Target: Activator of Hsp90 ATPase 1 family protein, from Flavobacteriaceae (possibly one domain of it): MIPIVVKIETNASKEKIWQAITEVNQMTKWFFEKIPDFEAKVGFETSFNVKSTTRDFYHQWKVKEVMLYERISYAWNYKDIIGESLSVFEIEDVDGKSILTISCFGLESLPKNIPEFTRESCLGGWNYFANRLKEYLEK
Starting binder, a nanobody, numbered straight along its chain: EVQLVESGGGLVQPGGSLRLSCVGSGRIENVFIMGWYRQAPGQEPEFLARITRGGSAEYADSVKGRFTISRDLAKSTVYLQMDYLKPEDTAVYYCNASIGFGLIVAWGQGTQVTVSS

A model of the two together, with the target as the first chain:
């Protein structure tokens, strides 16, 4: 299955991008407001609820890989919902600019009868967050 | 940002009909699901209906057969057709917009519907 891939190009440094995607006080400004804690450490777990129109989505994350200033990935599943995706954030320097690539793998493992898990819905969501992150970084 | 504006509320007699509109603007292109809620004084908000960009609709049991959600993608507008209205349908009606991950990214200001007996 082809992953969802979204890219952000910015003048922000790799270090500033890393801080924005791994420090909870920054993550809550562009990502989910309800994230309670976060550490860029393999095995770190966090969870939070997002109340939607028809159900609660209890997000559960577990950090899988950390390469300082370059790459972080975490598994992403939902309490009482079968399936799991993997989100990967990668930072590169290209010609004096930083490129952040966000890739989401494994969406096909989530229930197909929940509209929030369709590819179109998730792509829209990642584009929404990526735009907010770009704006946040360029303040 | 996504901005939503409801219209079409008002006073109607029992058995009557109303059509609510919700017009979206701003970063609407990332919105996949739009929906309608209502809230009567002293009560919790109640889900009524939602519709995906592809036209798939879902309804609360309390309104099935009486309410119809639809959309006009070209006008960035979602409608709620309400038929056979009852006094218990009296509430403020809100539309909302959602993306994936269960996240609601915008609510409208609400439009009052009053069904007087």
């Amino acid at each position: 299955m082809i992953p969802i891939v979204v890219k952000i190009e910015t003048n922000a440094s790799k270090e500033k991008i890393w801080q924005a995607i791994t420090e909870v006080n920054q993550m809550t400004k562009w990502f989910f407001e309800k994230i309670p804690d976060f550490e860029a450490k393999v095995g770190f777990e966090t969870s939070f609820n997002v109340k939607s129109t028809t159900r609660d989505f209890y997000h559960q994350w577990k950090v899988k890989e950390v390469m300082l200033y370059e790459r972080i990935s975490y598994a992403w599943n939902y309490k009482d919902i079968i399936g799991e995706s993997l989100s990967v954030f990668e930072i590169e320097d290209v010609d004096g600019k930083s490129i952040l690539t966000i890739s989401c793998f494994g969406l096909e493992s989530l229930p197909k009868n929940i509209p929030e898990f369709t590819r179109e819905s998730c792509l829209g969501g990642w584009n929404y967050f990526a735009n907010r992150l770009k704006e946040y970084l360029e303040k | 940002e996504v901005q939503l504006v409801e219209s079409g509320g008002g006073l109607v007699q029992p058995g009557g009909s109303l059509r609510l509109s919700c017009v979206g603007s701003g970063r609407i292109e990332n919105v996949f699901i739009m929906g309608w809620y209502r809230q009567a004084p002293g009560q919790e908000p109640e889900f009524l209906a939602r519709i995906t960009r592809g036209g798939s609709a879902e309804y609360a049991d309390s309104v099935k057969g009486r309410f119809t959600i639809s959309r006009d993608l070209a006008k960035s507008t979602v409608y709620l057709q309400m038929d056979y209205l009852k006094p218990e349908d009296t509430a403020v009606y809100y539309c909302n917009a959602s993306i994936g991950f269960g996240l609601i990214v915008a609510w409208g200001q609400g439009t009052q519907v009053t069904v007087s007996s």

Every structure and every effect described here comes from a computational model: plausible, but not tested in the laboratory.

## R27Q with I99L

The reference is always the best design so far, and for now that is the starting binder. In its CDR1, R27 packs against the target's N131 and forms a salt bridge with E135. In CDR3, I99 lies against G125, Y128 and F129 of the target. The first candidate changes both: R27Q and I99L. Is it better, worse, or the same as the reference for binding the target?

Prediction: About the same. Q27 loses its steady contacts, while L99 keeps G125 and Y128, gains G124 and gives up F129. Leucine is as greasy as isoleucine and much the same size, which may be why position 99 takes the swap calmly. The reference stays as it was.

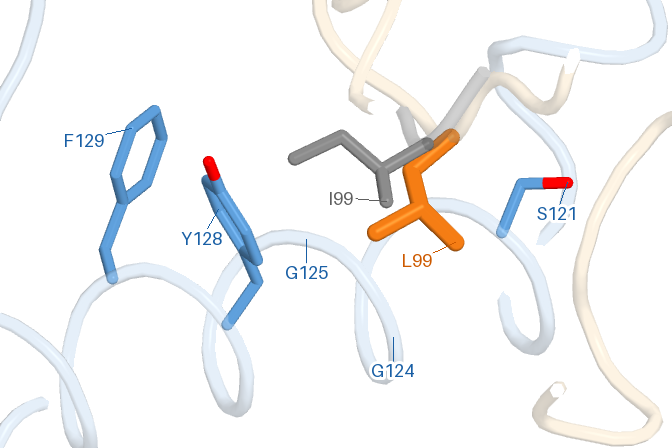
Close-up of I99L, with the old side chain in gray, the new one in orange and the target's S121, G124, G125, Y128 and F129 in blue. The close-ups each come from a single predicted structure, whose polar contacts are dashed; only those that persist from model to model count as bonds in the text.

## R27K with F32T

R27 still holds the target's N131 and E135. Nearby in CDR1, F32 packs on P115, E120 and S121 of the target. What consequence do R27K and F32T together have for the binding of the binder to the target?

Prediction: Binding becomes stronger. K27 keeps the salt bridge with E135 but drops N131. T32 leaves P115, stays against E120 and S121, and adds a hydrogen bond to S121. A likely reason is that a small polar side chain suits the polar S121 better than a phenyl ring does, though the pair cannot be pulled apart. Both changes are carried into the new reference.

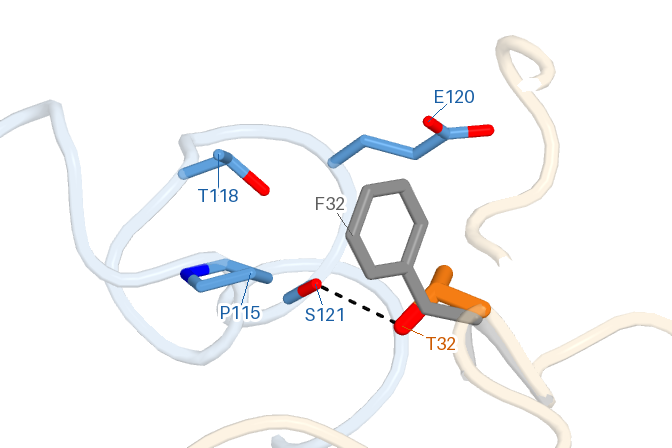
Close-up of F32T beside the target's P115, T118, E120 and S121.

## T52P with G102Y

T52, in CDR2, packs on the target's P115. G102, in CDR3, has no side chain to offer and only grazes V50, K51, S52, F57 and E116 of the target. Do T52P and G102Y leave binding intact?

Prediction: No, they impair it, and by a large margin. The model finds no placement it can trust, so there are no new contacts to read. One inference is that tyrosine is simply too bulky where glycine sits so close to the target, but the proline may share the blame. The reference is unchanged.

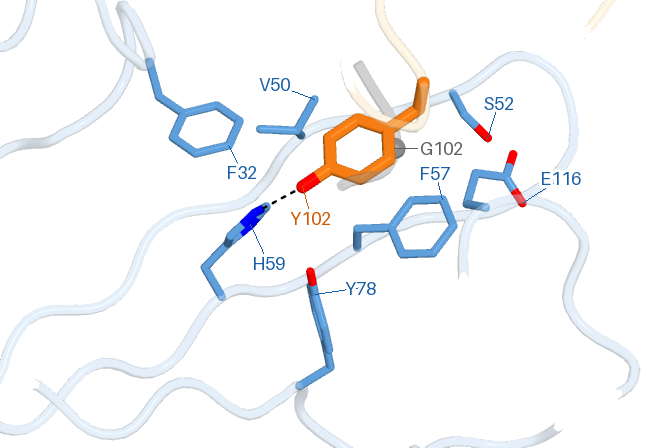
Close-up of G102Y, with the target's F32, V50, S52, F57, H59, Y78 and E116.

## R53K with G102S

R53, in CDR2, packs on the target's E120 and pairs with its negative charge. G102 is again the lightly touching glycine of CDR3. This candidate carries R53K and G102S. Does it gain or lose affinity for the target?

Prediction: It loses affinity, heavily. Again the modelled complex has no dependable pose. Lysine keeps the positive charge and serine is small, so neither change looks drastic on paper. Perhaps even serine's modest bulk is unwelcome at 102, but nothing here separates it from R53K. The reference stands.

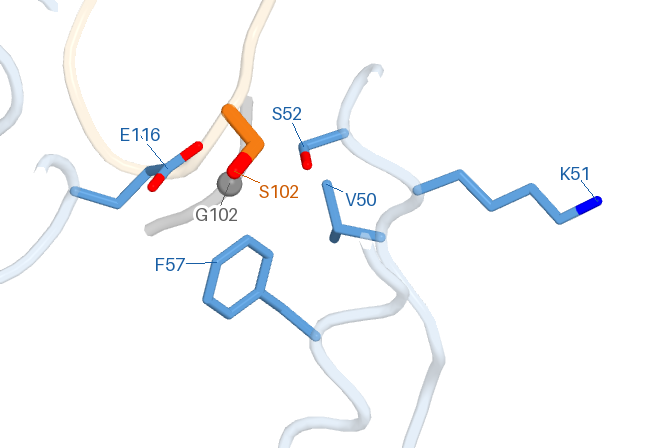
Close-up of G102S near the target's V50, K51, S52, F57 and E116.

## I33Y with I99W

Two isoleucines are in play. I33, in CDR1, packs on the target's P115 and E116, and I99, in CDR3, packs on G125 and Y128. I only have budget for variants that improve binding. Do I33Y and I99W qualify?

Prediction: They don't; binding goes down, far down. The model cannot settle the complex into a reliable arrangement. Both new side chains are large and aromatic, and a plausible reading is that at least one of them needs more room than an isoleucine leaves. Which one, we cannot say. The reference does not move.

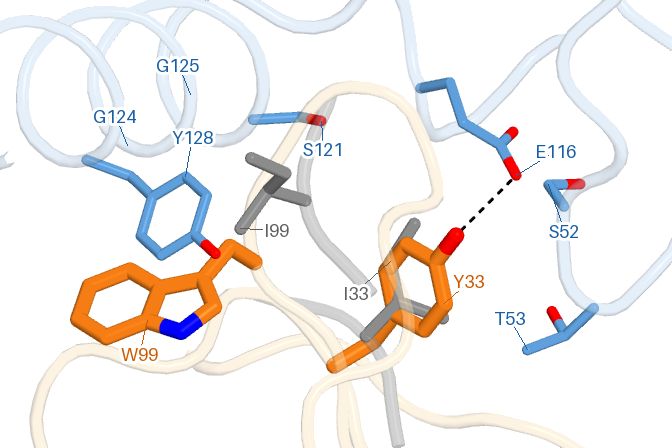
Close-up of I33Y and I99W, with the target's S52, T53, E116, S121, G124, G125 and Y128.

## K27H with F101I

K27 makes the salt bridge with the target's E135. F101, in CDR3, is surrounded by the target's F32, W76, G125, W126 and F129, and its backbone hydrogen-bonds to H59. Is a candidate with K27H and F101I better, worse, or the same as the reference?

Prediction: Worse, by a wide margin, with no pose to rely on. Isoleucine is greasy but has no aromatic ring, and F101 sits among aromatic residues; that loss may matter. Histidine also carries less positive charge than lysine, so the result is not F101I's alone. The reference is kept.

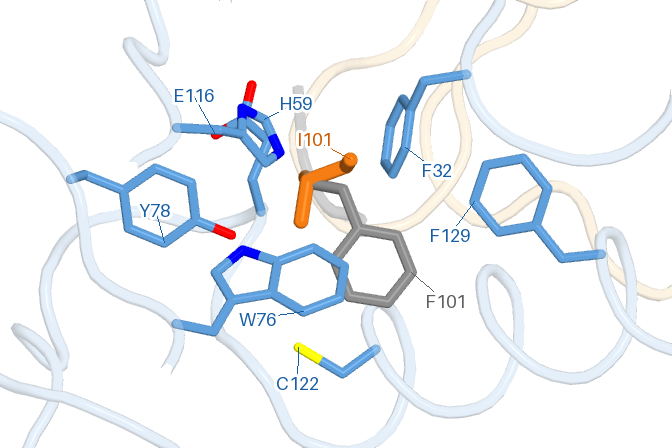
Close-up of F101I, with the target's F32, H59, W76, Y78, E116, C122 and F129.

## T32N with V105I

T32 packs on the target's E120 and S121 and hydrogen-bonds to S121. V105, late in CDR3, packs on Y128. What happens to binding when T32N and V105I are made together?

Prediction: Binding becomes stronger. N32 keeps everything T32 had and adds a hydrogen bond to the target's T118. I105 still packs on Y128. The amide of asparagine can form more hydrogen bonds than a lone hydroxyl, which fits this polar patch, although V105I may contribute too. Both changes join the reference.

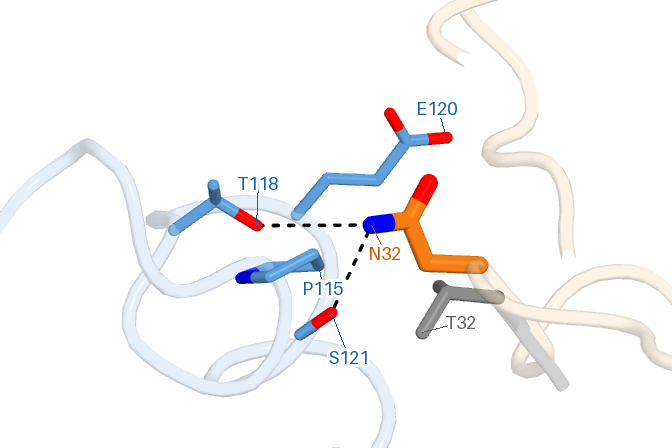
Close-up of T32N beside the target's P115, T118, E120 and S121.

## I99F with F101L

I99 now packs on the target's G124, G125 and Y128. F101 keeps its aromatic surroundings and its backbone bond to H59. Does changing both, I99F and F101L, leave binding intact?

Prediction: No, binding is badly impaired, and the model offers no firm pose. Leucine, like isoleucine, is greasy without being aromatic, so the missing ring at 101 is again a reasonable suspect. The larger side chain at 99 is another. The reference remains.

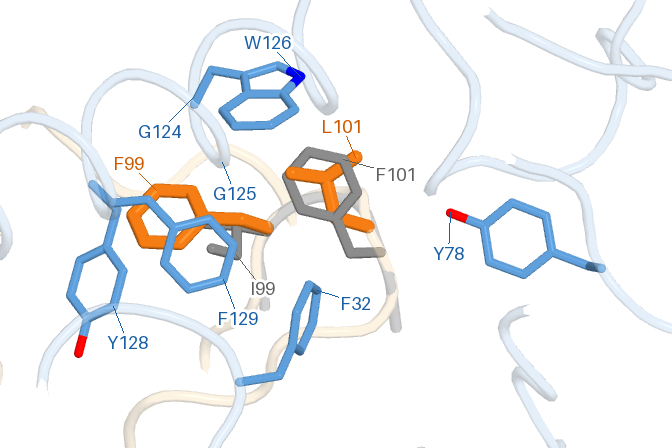
Close-up of I99F and F101L, with the target's F32, Y78, G124, G125, W126, Y128 and F129.

## N30W with G100T

N30, in CDR1, packs on the target's G124. G100, in CDR3, shares a backbone-to-backbone hydrogen bond with S121. With N30W and G100T in place, does the candidate gain or lose affinity?

Prediction: It loses affinity, by a great deal. Yet W30 touches more than N30 did: G124, N127, Y128 and N131. T100 packs on S121 and C122, and its side chain hydrogen-bonds to the backbone of E116, but the backbone bond with S121 is gone. N32 also loses its bond to T118. Perhaps the added bulk gains surface at the cost of better-placed polar contacts. The reference is unchanged.

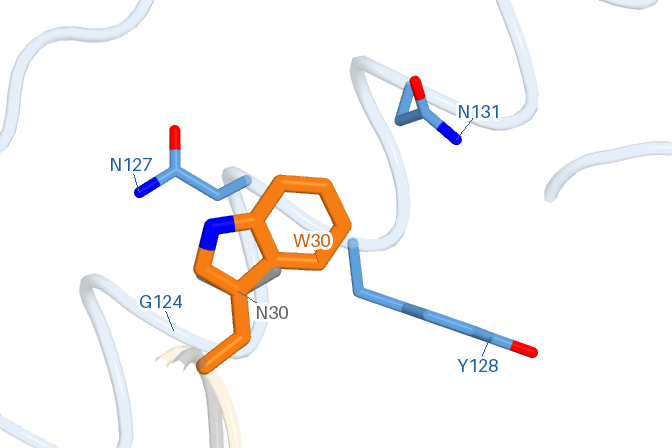
Close-up of N30W, with the target's G124, N127, Y128 and N131.

## I33W with F101I

I33 packs on the target's P115 and E116, and F101 on F32, W76, G125, W126 and F129, with its backbone bonded to H59. This candidate has I33W and F101I. Does it qualify for a budget that pays only for improvement?

Prediction: It doesn't; binding drops sharply. This time there is a pose to inspect. W33 keeps P115 and E116 and adds S121. I101, however, has left its aromatic neighbors for V50 and F57, and its backbone now bonds to S52 instead of H59. The likely cost is the lost aromatic packing, though I33W is not cleared. The reference holds.

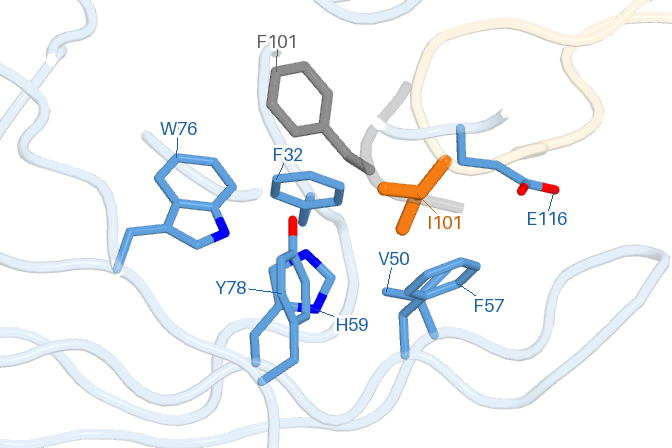
Close-up of F101I, with the target's F32, V50, F57, H59, W76, Y78 and E116.

## I33F with G102R

I33 is once more the side chain against the target's P115 and E116, and G102 the glycine grazing V50, K51, S52, F57 and E116. Is a candidate with I33F and G102R better, worse, or the same?

Prediction: Worse, and far worse, with no believable placement. Arginine is long and charged where glycine had no side chain at all, so crowding is a fair guess. Phenylalanine at 33 is also larger than isoleucine, and the two effects stay tangled. The reference stays.

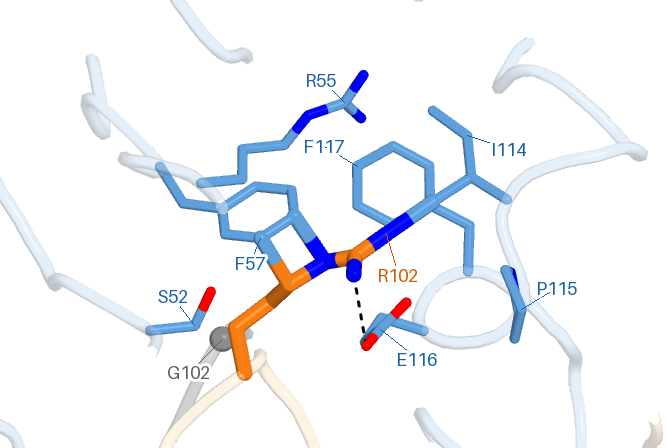
Close-up of G102R, with the target's S52, R55, F57, I114, P115, E116 and F117.

## F101Y with I104V

F101 sits in its aromatic surroundings as before. I104, also in CDR3, packs on the target's S52. What consequence do F101Y and I104V have for binding?

Prediction: Binding becomes much weaker. Y101 keeps the target's F32, W76 and W126 and the backbone bond to H59. It even gains C122, a hydrogen bond to W126 and a backbone-to-backbone bond with E116, but it loses G125 and F129. V104 has no steady contact. Tyrosine's polar hydroxyl may sit poorly among so many greasy neighbors, yet the contacts alone do not account for so large a fall. The reference is kept.

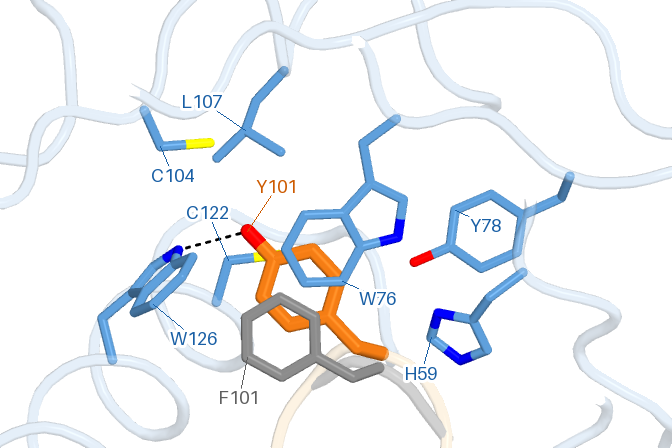
Close-up of F101Y, with the target's H59, W76, Y78, C104, L107, C122 and W126.

## I104F with I105M

These are neighbors in CDR3: I104 packs on the target's S52, and I105 on Y128. Do I104F and I105M leave binding intact?

Prediction: No, they impair it severely, and the model commits to no pose. Phenylalanine is bulkier than isoleucine and methionine is more flexible, so either could disturb a snug fit, but that is only a guess. The reference does not change.

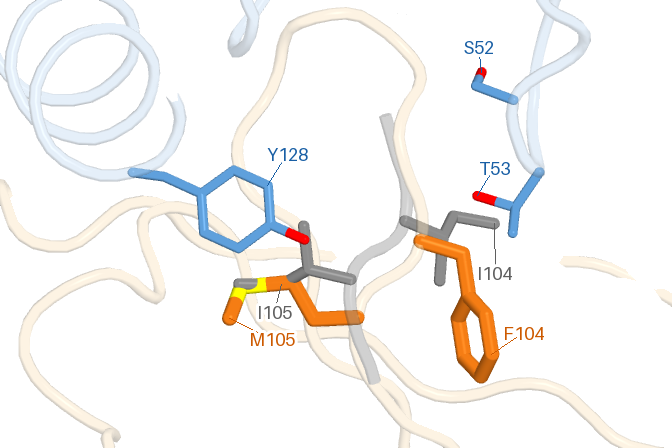
Close-up of I104F and I105M, with the target's S52, T53 and Y128.

## N32Q with N96S

N32 hydrogen-bonds to the target's T118 and S121 and packs on E120 and S121. N96, at the start of CDR3, merely brushes T53. Does the candidate with N32Q and N96S gain or lose affinity?

Prediction: It loses affinity, and the loss is large. Q32 still packs on E120 and S121, but both hydrogen bonds are gone. S96 has no steady contact, and F101's backbone loses H59. Glutamine carries the same amide as asparagine on a longer arm, so reach probably matters here; N96S may add to the harm. The reference stands.

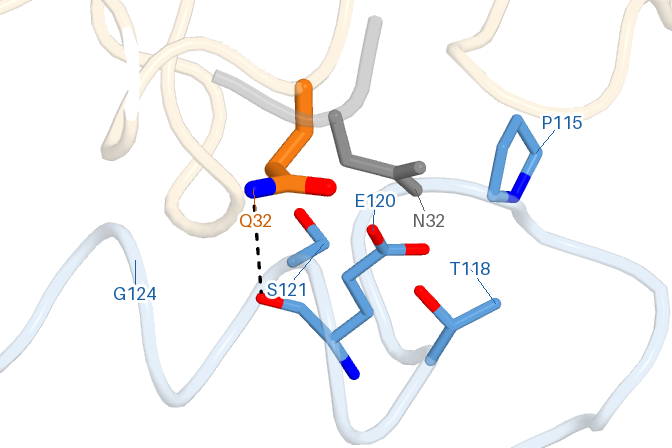
Close-up of N32Q, with the target's P115, T118, E120, S121 and G124.

## N30S with I99F

N30 packs on the target's G124, and I99 on G124, G125 and Y128. The candidate makes N30S and I99F. Does it earn a place in a budget reserved for improvements?

Prediction: It doesn't; binding falls a long way. F99 touches the same three residues as I99, and S30 only skims G124. That small loss does not explain so large a drop, and it is better to say so than to invent a cause. The reference is unchanged.

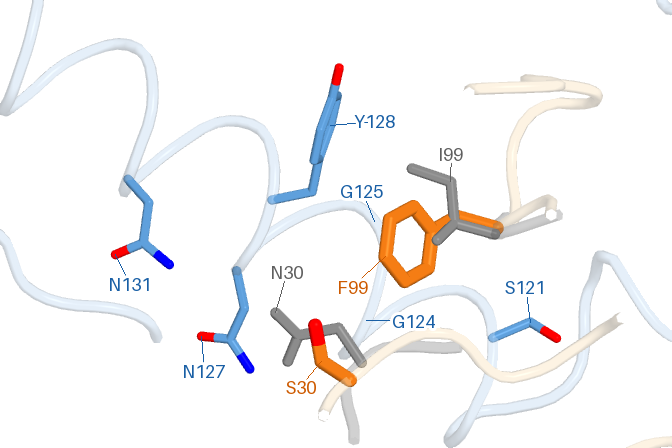
Close-up of N30S and I99F, with the target's S121, G124, G125, N127, Y128 and N131.

## F101Q with I105Y

F101 packs among the target's F32, W76, G125, W126 and F129, and I105 packs on Y128. Is the candidate with F101Q and I105Y better, worse, or the same as the reference?

Prediction: Worse, by a wide margin, and no pose can be trusted. Glutamine is polar and has no ring, a poor match for greasy, aromatic surroundings. I105Y adds bulk of its own, so the fault may be shared. The reference remains.

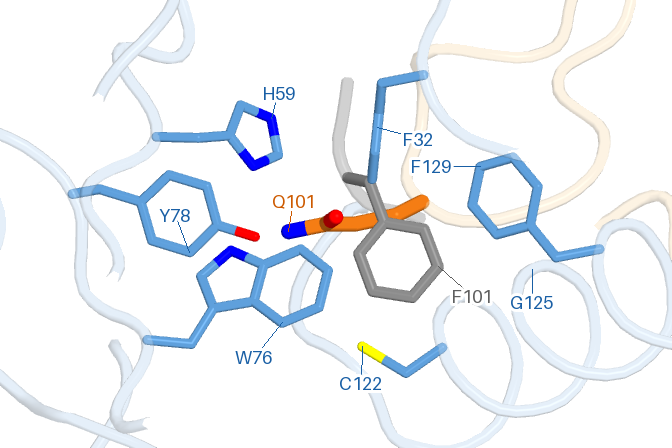
Close-up of F101Q, laid onto the earlier design's pose, with the target's F32, H59, W76, Y78, C122, G125 and F129.

## S98T with I104V

S98, in CDR3, makes no steady contact with the target, while I104 packs on S52. What consequence do S98T and I104V have for binding?

Prediction: Binding becomes stronger. The new contacts are light: T98 grazes the target's S52 and E116, and V104 grazes S52 and T53. The backbone of G102 gains a hydrogen bond to S52. Slimmer valine may let the loop sit a little better, but these contacts are too slight to prove it. Both changes enter the reference.

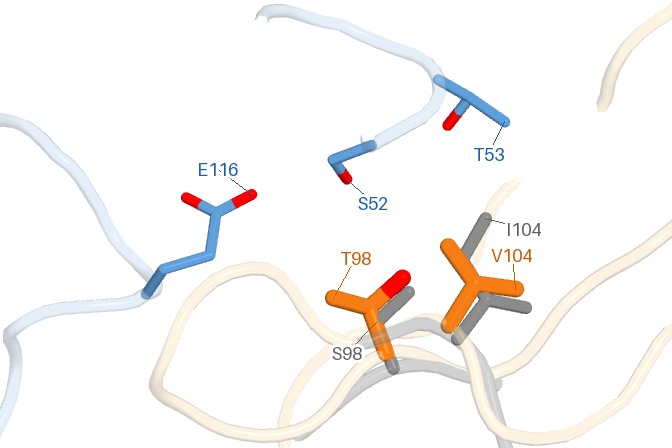
Close-up of S98T and I104V, with the target's S52, T53 and E116.

## The best design

That was the last candidate, so the reference is now the overall best, predicted to bind far better than the starting binder. It differs by R27K, F32N (by way of threonine), S98T, I104V and V105I.

Best design: EVQLVESGGGLVQPGGSLRLSCVGSGKIENVNIMGWYRQAPGQEPEFLARITRGGSAEYADSVKGRFTISRDLAKSTVYLQMDYLKPEDTAVYYCNATIGFGLVIAWGQGTQVTVSS

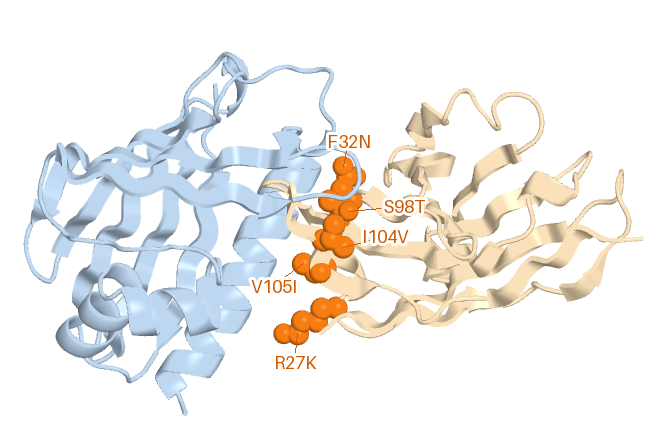
The whole complex, with the target in pale blue, the binder in pale orange and the side chains that differ from the start as orange spheres.

## What this target wants from a binder

The predictions favor an aromatic, wholly greasy side chain at binder position 101, among the target's F32, W76, G125, W126 and F129. Isoleucine, leucine, tyrosine and glutamine all appear in candidates that fall far behind. Each had a partner change, so the case is strong but not airtight.

Position 102 favors glycine: serine, tyrosine and arginine all feature in large losses, again never alone. Position 33 favors isoleucine against the target's P115 and E116, since every candidate with a larger aromatic there does badly. At 99, leucine is tolerated, while phenylalanine and tryptophan appear only in failures.

Position 32 wants a compact polar side chain facing the target's T118, E120 and S121. Threonine arrives with one gain and asparagine with another, while the longer glutamine comes with a loss. Around it, R50 and R53 offer positive charge to E116 and E120. R50 was never varied, and R53K was tried only beside G102S, so keeping both arginines is the cautious choice. At 27, the charge looks less critical, since R27Q cost nothing visible beside I99L.

At 104 and 105, modest aliphatic side chains are favored: valine at 104 and isoleucine at 105 both sit in the best design. V104 also appears in the failed F101Y candidate, which shifts suspicion toward the tyrosine.

What to avoid, then, is bulk in the tight places and polarity at 101. Nor should contacts simply be counted: W30 touches more of the target than N30 does, in a candidate predicted to bind far worse.